The target is large ribosomal subunit protein uL16 from Burkholderia mallei.

Target sequence: MLQPKRRKYRKEQKGRNTGIATRGNAVSFGEFGLKAVGRGRLTARQIEAARRAMTRHIKRGGRIWIRIFPDKPISQKPAEVRMGNGKGNPEYYVAEIQPGKMLYEMDGVSEELAREAFRLAAAKLPLKTTFIVRQLGA

Starting nanobody sequence: QWQLVESGGGLVQAGGSLRLSCTASGFTFSLILYGWYRQTAGNEREWVAFIYDSDNTKYADSVKGRFTISRDNAKNTVYLQMNSLKPEDTAVYYCAAIADDGDDRYHWGQGTPVTVSS

Nothing here is measured: both the structures and the effects on binding are computed predictions.

Q: Binder Y52 lies against target I47, I66 and F69 and hydrogen-bonds to the backbone of target I68. What is Y52F likely to do to binding?

A: Likely nothing, so the starting design remains the template, the best design so far, on which each variant is built. F52 loses the hydrogen bond but keeps the hydrophobic neighbours and reaches target E48. The ring seems to matter more here than its hydroxyl.

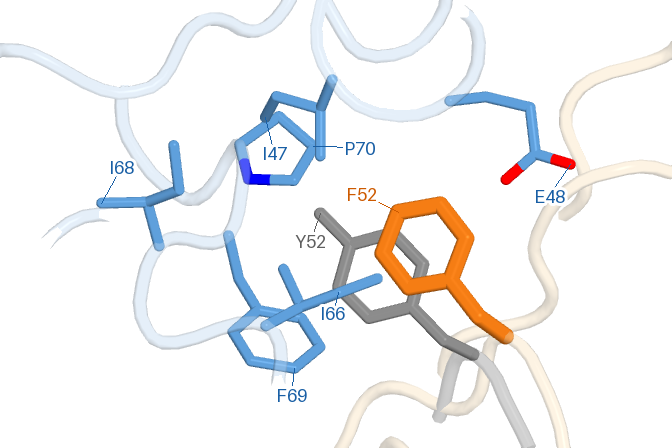
Y52F, with the old side chain in gray, the new one in orange, and target residues including I47, I66 and F69 in blue. In every panel, a dashed line is a polar contact in that particular model; the text goes by what most predictions agree on, which may be fewer bonds.

Q: Binder D103 only grazes target R45. Would you tell me whether Y52W+D103S, which changes it along with the same tyrosine, binds more tightly or more loosely than the template?

A: Slightly more tightly, by prediction, and it becomes the template. W52 covers target I47, I66 and F69 and adds A44, while S103 stays peripheral. The larger ring may fill the patch better, though neither substitution is tested alone.

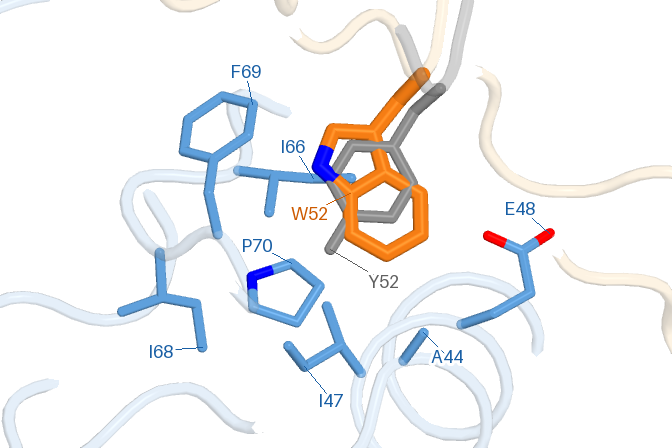
Y52W among target A44, I47, I66 and F69.

Q: Beside W52, binder D53 forms a salt bridge with target R51, while binder D55 has no lasting partner. Is W52F+D53S+D55G tolerated without loss of affinity?

A: No, predicted affinity falls sharply. No reliable bound arrangement emerges, so there are no new contacts to show which substitution does the damage.

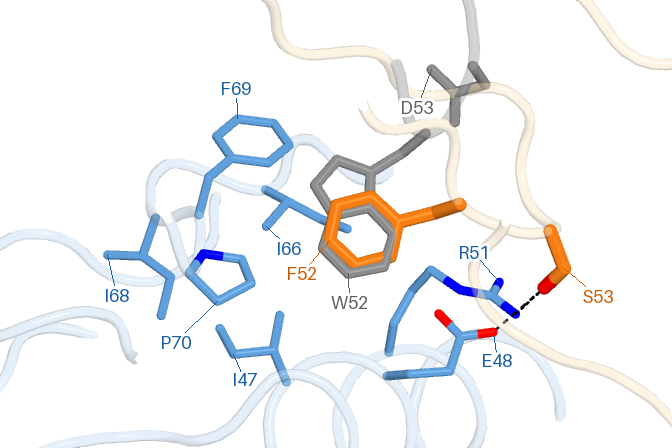
W52F and D53S near target I47, E48, R51 and F69.

Q: Binder D53 pairs with target R51, G102 brushes target R45, and R105 skims target P90, E91 and Y92. Is D53Q+G102S+R105I better, worse or the same as the template for binding?

A: Far worse in the prediction, which cannot place the binder with confidence. Removing charges or replacing a flexible CDR3 glycine could be responsible, but these effects cannot be separated.

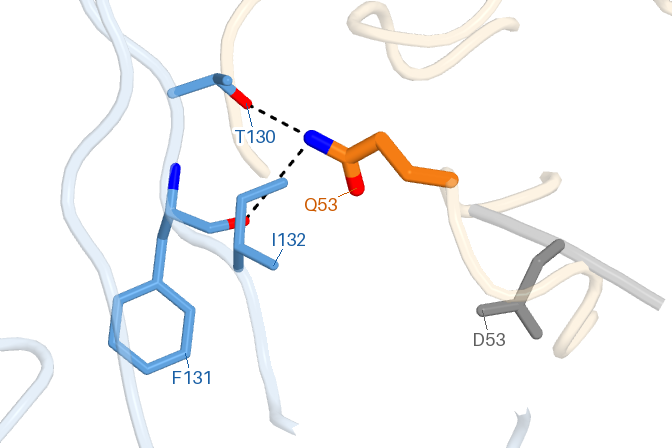
D53Q with target T130, F131 and I132, the old binder overlaid on the new pose.

Q: What is D53S+D55G likely to do to binding, given that it replaces the partner of target R51 and a nearby unengaged aspartate while keeping binder W52?

A: Likely diminish it. S53 only brushes target E48, and the binder shifts, bringing its E44 near target E12 and its R45 near target K87. These like charges may repel, and glycine may loosen the CDR2 turn, so the lost salt bridge need not be the cause.

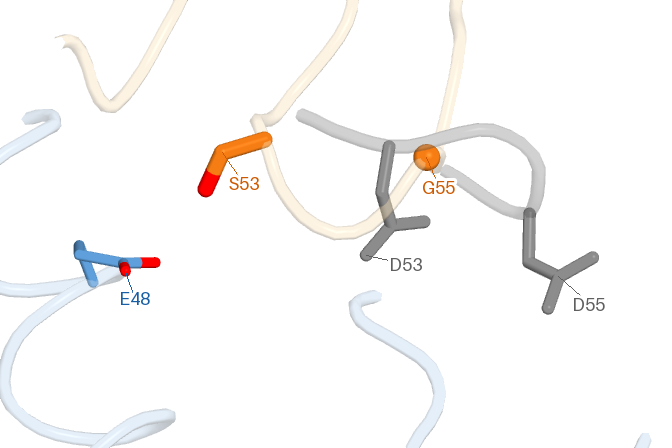
D53S+D55G near target E48, with the old binder superimposed on the new pose.

Q: Binder D104 rests against target R45 in a salt bridge, and binder D53 pairs with target R51. Does D53Q+D104V bind more tightly or more loosely than the template?

A: Much more loosely, according to the prediction, and no dependable pose is found. Both variants containing D53Q fare badly, which casts suspicion on it, but valine may also be a poor fit beside target R45.

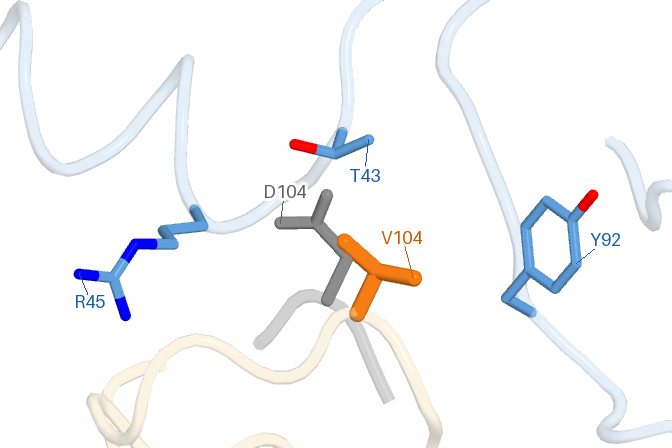
D104V beside target T43, R45 and Y92.

Q: Binder N56 touches target W65 and I66 and hydrogen-bonds to the I66 backbone, whereas binder L31 and A99 make no persistent contact. Is L31I+N56S+A99P tolerated without loss of affinity?

A: Yes, predicted affinity is about unchanged, and the template stays. S56 keeps the backbone bond, suggesting that a small polar side chain suffices, and I31 and P99 remain unengaged. Binder W47 gains a hydrogen bond to target D71, perhaps offsetting losses that include the salt bridge to target R51.

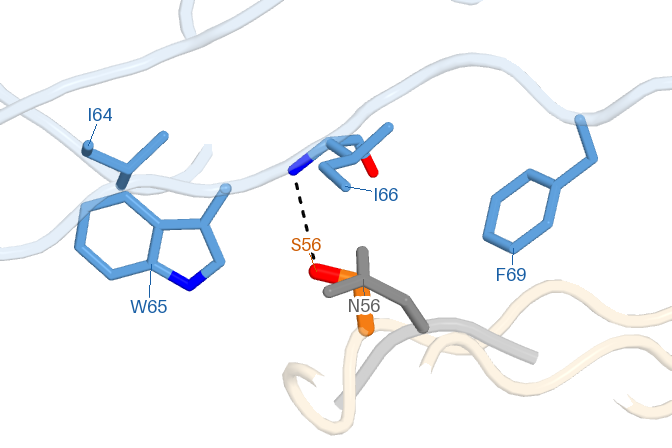
N56S alongside target I64, W65, I66 and F69.

Q: Binder Y34, like L31, has no regular contact with the target. With N56 again changed beside target W65 and I66, is L31I+Y34F+N56S better, worse or the same for binding?

A: About the same, as modelled, and it is not carried forward. S56 holds target I66, while I31 and F34 find no partner. The salt bridge from binder D53 to target R51 disappears again without a net cost, so it looks dispensable.

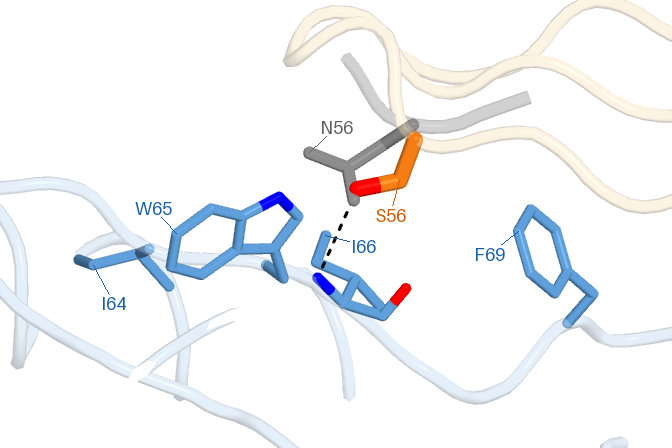
N56S facing target W65 and I66, with I64 and F69 also drawn.

Q: Binder W52 spans target A44, I47, I66 and F69. What is W52F alone likely to do to binding?

A: Likely very little, so the template keeps tryptophan. F52 gives up target A44 but retains the rest of the patch, and salt bridges to target R51 and R52 lapse elsewhere. In this template, a smaller aromatic ring appears adequate.

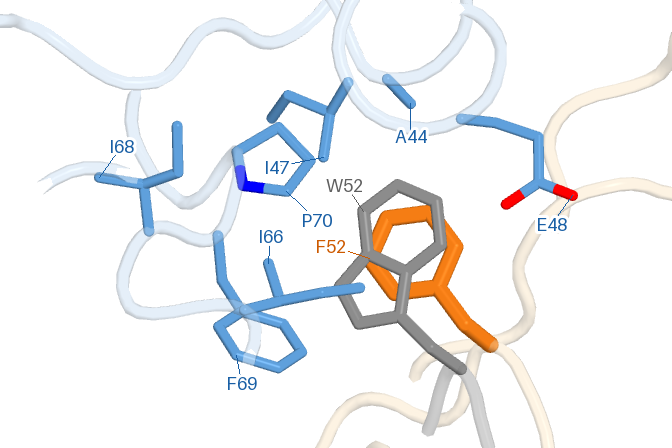
W52F against target A44, I47, I66 and F69.

Q: Binder F29 and L31 have no settled target contacts, and N56 meets target W65 and I66. Would you tell me whether F29S+L31I+N56S binds more tightly or more loosely?

A: It is predicted to bind more tightly and becomes the template. S56 still holds target I66, but the pose shifts: binder S54 meets target R51, and binder D61 forms a salt bridge with target R23. F29S is the new ingredient relative to the earlier variants with L31I+N56S, though those carry other substitutions too. Neither S29 nor I31 engages the target, so any benefit from them is probably indirect, perhaps through the shape of CDR1.

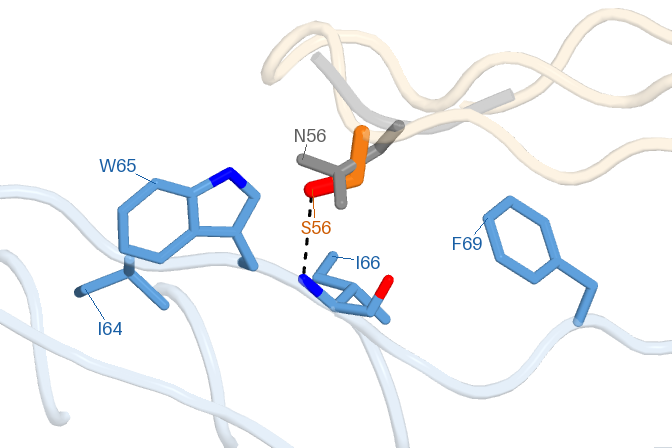
N56S next to target I64, W65, I66 and F69.

Q: Binder I98 sits against target A44. Is I98V, which shortens it by one carbon, tolerated without loss of affinity?

A: No, affinity is expected to drop. V98 still reaches target A44, but the binder moves, its W52 leaving target F69 and its D104 losing a hydrogen bond to the backbone of target R45. The cost may come from how this particular template resettles around the shorter side chain.

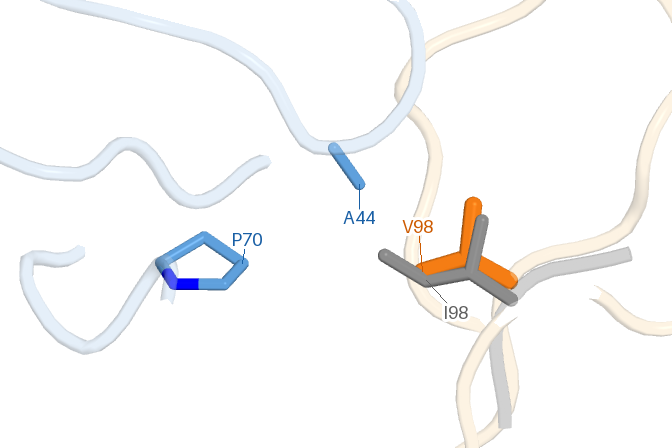
I98V with target A44 and P70.

Q: In the current template, W52 contacts target A44, I47, I66, F69 and P70 and hydrogen-bonds to the I68 backbone. Is W52S better, worse or the same for binding?

A: Far worse by prediction, with no trustworthy placement of the binder. Serine is presumably too small and polar to cover a hydrophobic patch that tyrosine, phenylalanine and tryptophan can all reach.

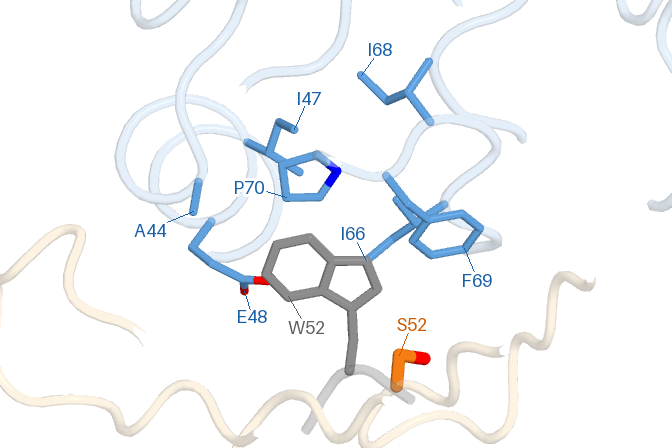
W52S amid target I47, I66, I68, F69 and P70.

Q: Binder R105 lightly touches target E91. Binder Y106 lies against target Y93, hydrogen-bonds to the target P70 backbone and pairs backbone to backbone with E91. What is R105A+Y106R likely to do to binding?

A: Likely diminish it greatly. A105 remains marginal and R106 still reaches target P70 and Y93, but the backbone pairing is gone and the pose shifts. A flexible arginine may anchor CDR3 less well than a flat ring, although R105A could share the blame.

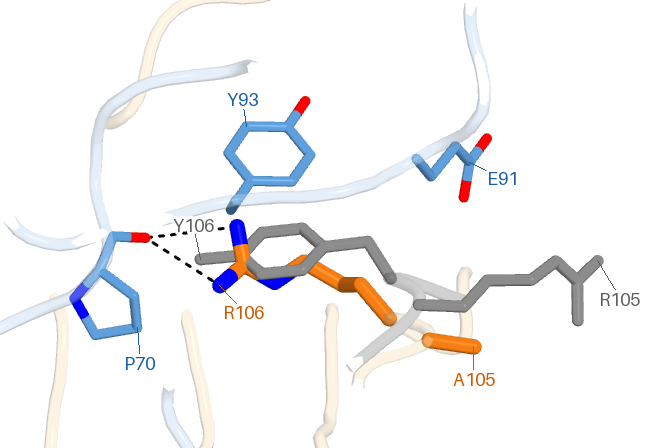
R105A+Y106R near target P70, E91 and Y93.

Q: Binder Y34 and D53 have no stable partners in this template, and I98 contacts target A44. Does Y34F+D53S+I98V bind more tightly or more loosely?

A: More tightly, as computed, and it becomes the template. F34 stays out of contact, while S53 just grazes target E48 and V98 target A44. These contacts do not explain the gain. Since I98V alone is unfavourable, the result shows how a single substitution can be a poor guide to a combination.

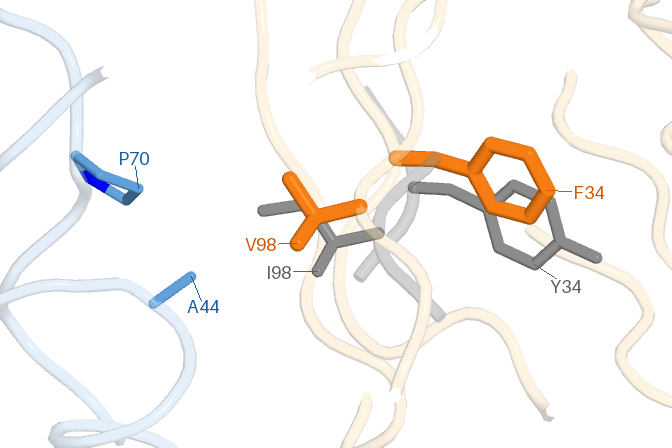
I98V and Y34F with target A44 and P70.

Q: Binder T57, in CDR2, makes no sustained contact with the target. Is T57L tolerated without loss of affinity?

A: Yes, and predicted affinity even improves slightly, so the substitution joins the template. L57 brushes target F69. It may extend the hydrophobic cover there, though so faint a contact is thin evidence.

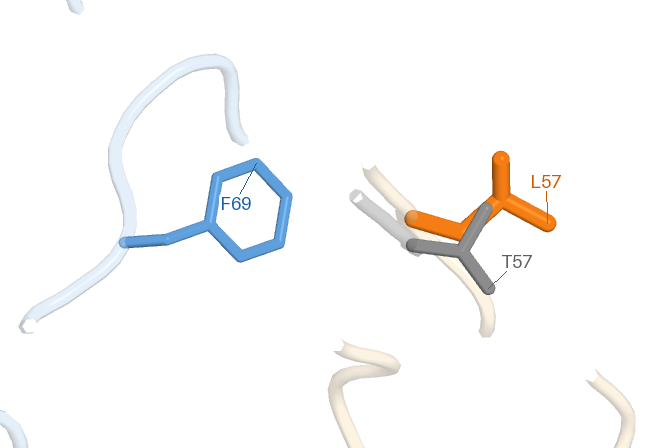
T57L beside target F69.

Q: Binder W52 still covers target A44, I47, I66, F69 and P70 and bonds to the I68 backbone. Can you tell me whether W52F is better, worse or the same as this template for binding?

A: It is predicted to be far worse. F52 touches target I47, E48 and I66 but loses A44, F69, P70 and the hydrogen bond, and binder L33 also leaves P70. When the same substitution was neutral, W52 lacked the P70 contact and the I68 bond. The interface seems to have grown dependent on the indole's breadth and its NH donor.

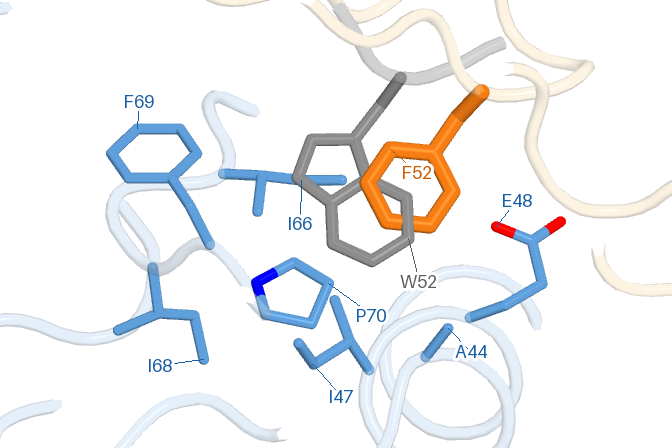
W52F among target I47, E48, I66, I68, F69 and P70.

Q: Binder F50 lies against target F69 and D71. Binder D104 contacts target T43, R45 and Y92, hydrogen-bonding to T43 and to the backbone of A44 and R45. What is F50L+D104Y likely to do to binding?

A: Likely enhance it, and both substitutions are kept. L50 retains target F69, and Y104 trades the aspartate's hydrogen bonds for packing against target A44 and R45. Binder K58 gains a salt bridge with target D71, and binder R45 a hydrogen bond to target N89. Leucine may free room around D71 while tyrosine covers the target's helix, but their contributions are not separated.

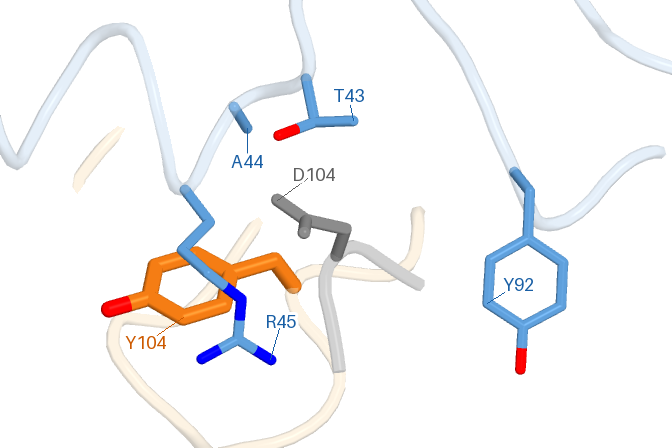
D104Y with target T43, A44, R45 and Y92.

The best design overall carries F29S+L31I+Y34F+F50L+Y52W+D53S+N56S+T57L+I98V+D103S+D104Y. It is predicted to bind far better than the starting nanobody, with a confidently modelled interface.

Final sequence: QWQLVESGGGLVQAGGSLRLSCTASGFTSSIILFGWYRQTAGNEREWVALIWSSDSLKYADSVKGRFTISRDNAKNTVYLQMNSLKPEDTAVYYCAAVADDGSYRYHWGQGTPVTVSS

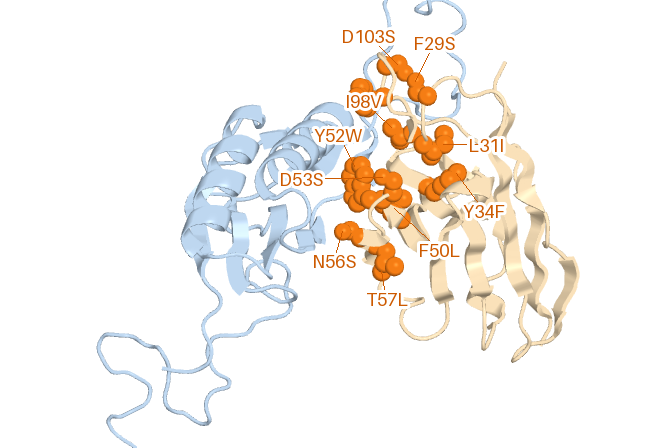
The whole final complex, with the target in pale blue, the binder in pale orange and side chains that differ from the start as orange spheres.

The predictions favour a large aromatic residue at binder position 52, preferably tryptophan, covering target I47, I66, F69 and P70 and donating a hydrogen bond to the I68 backbone. Around it, they favour a hydrophobic residue at binder position 50 against target F69 and a small polar one at 56 for the target I66 backbone.

A second patch, around target Y93, suits the aromatic binder residues Y37, Y106 and W108, while binder Y104 can cover target A44 and R45. Complementary charges complete the modelled interface, with binder K58 meeting target D71 and binder D100 meeting target R52.

The predictions argue against shrinking binder position 52, against R105A+Y106R, and against the combinations containing D53Q or D55G. They also favour rechecking a substitution whenever the template changes, since one that is harmless in one setting can be costly in another.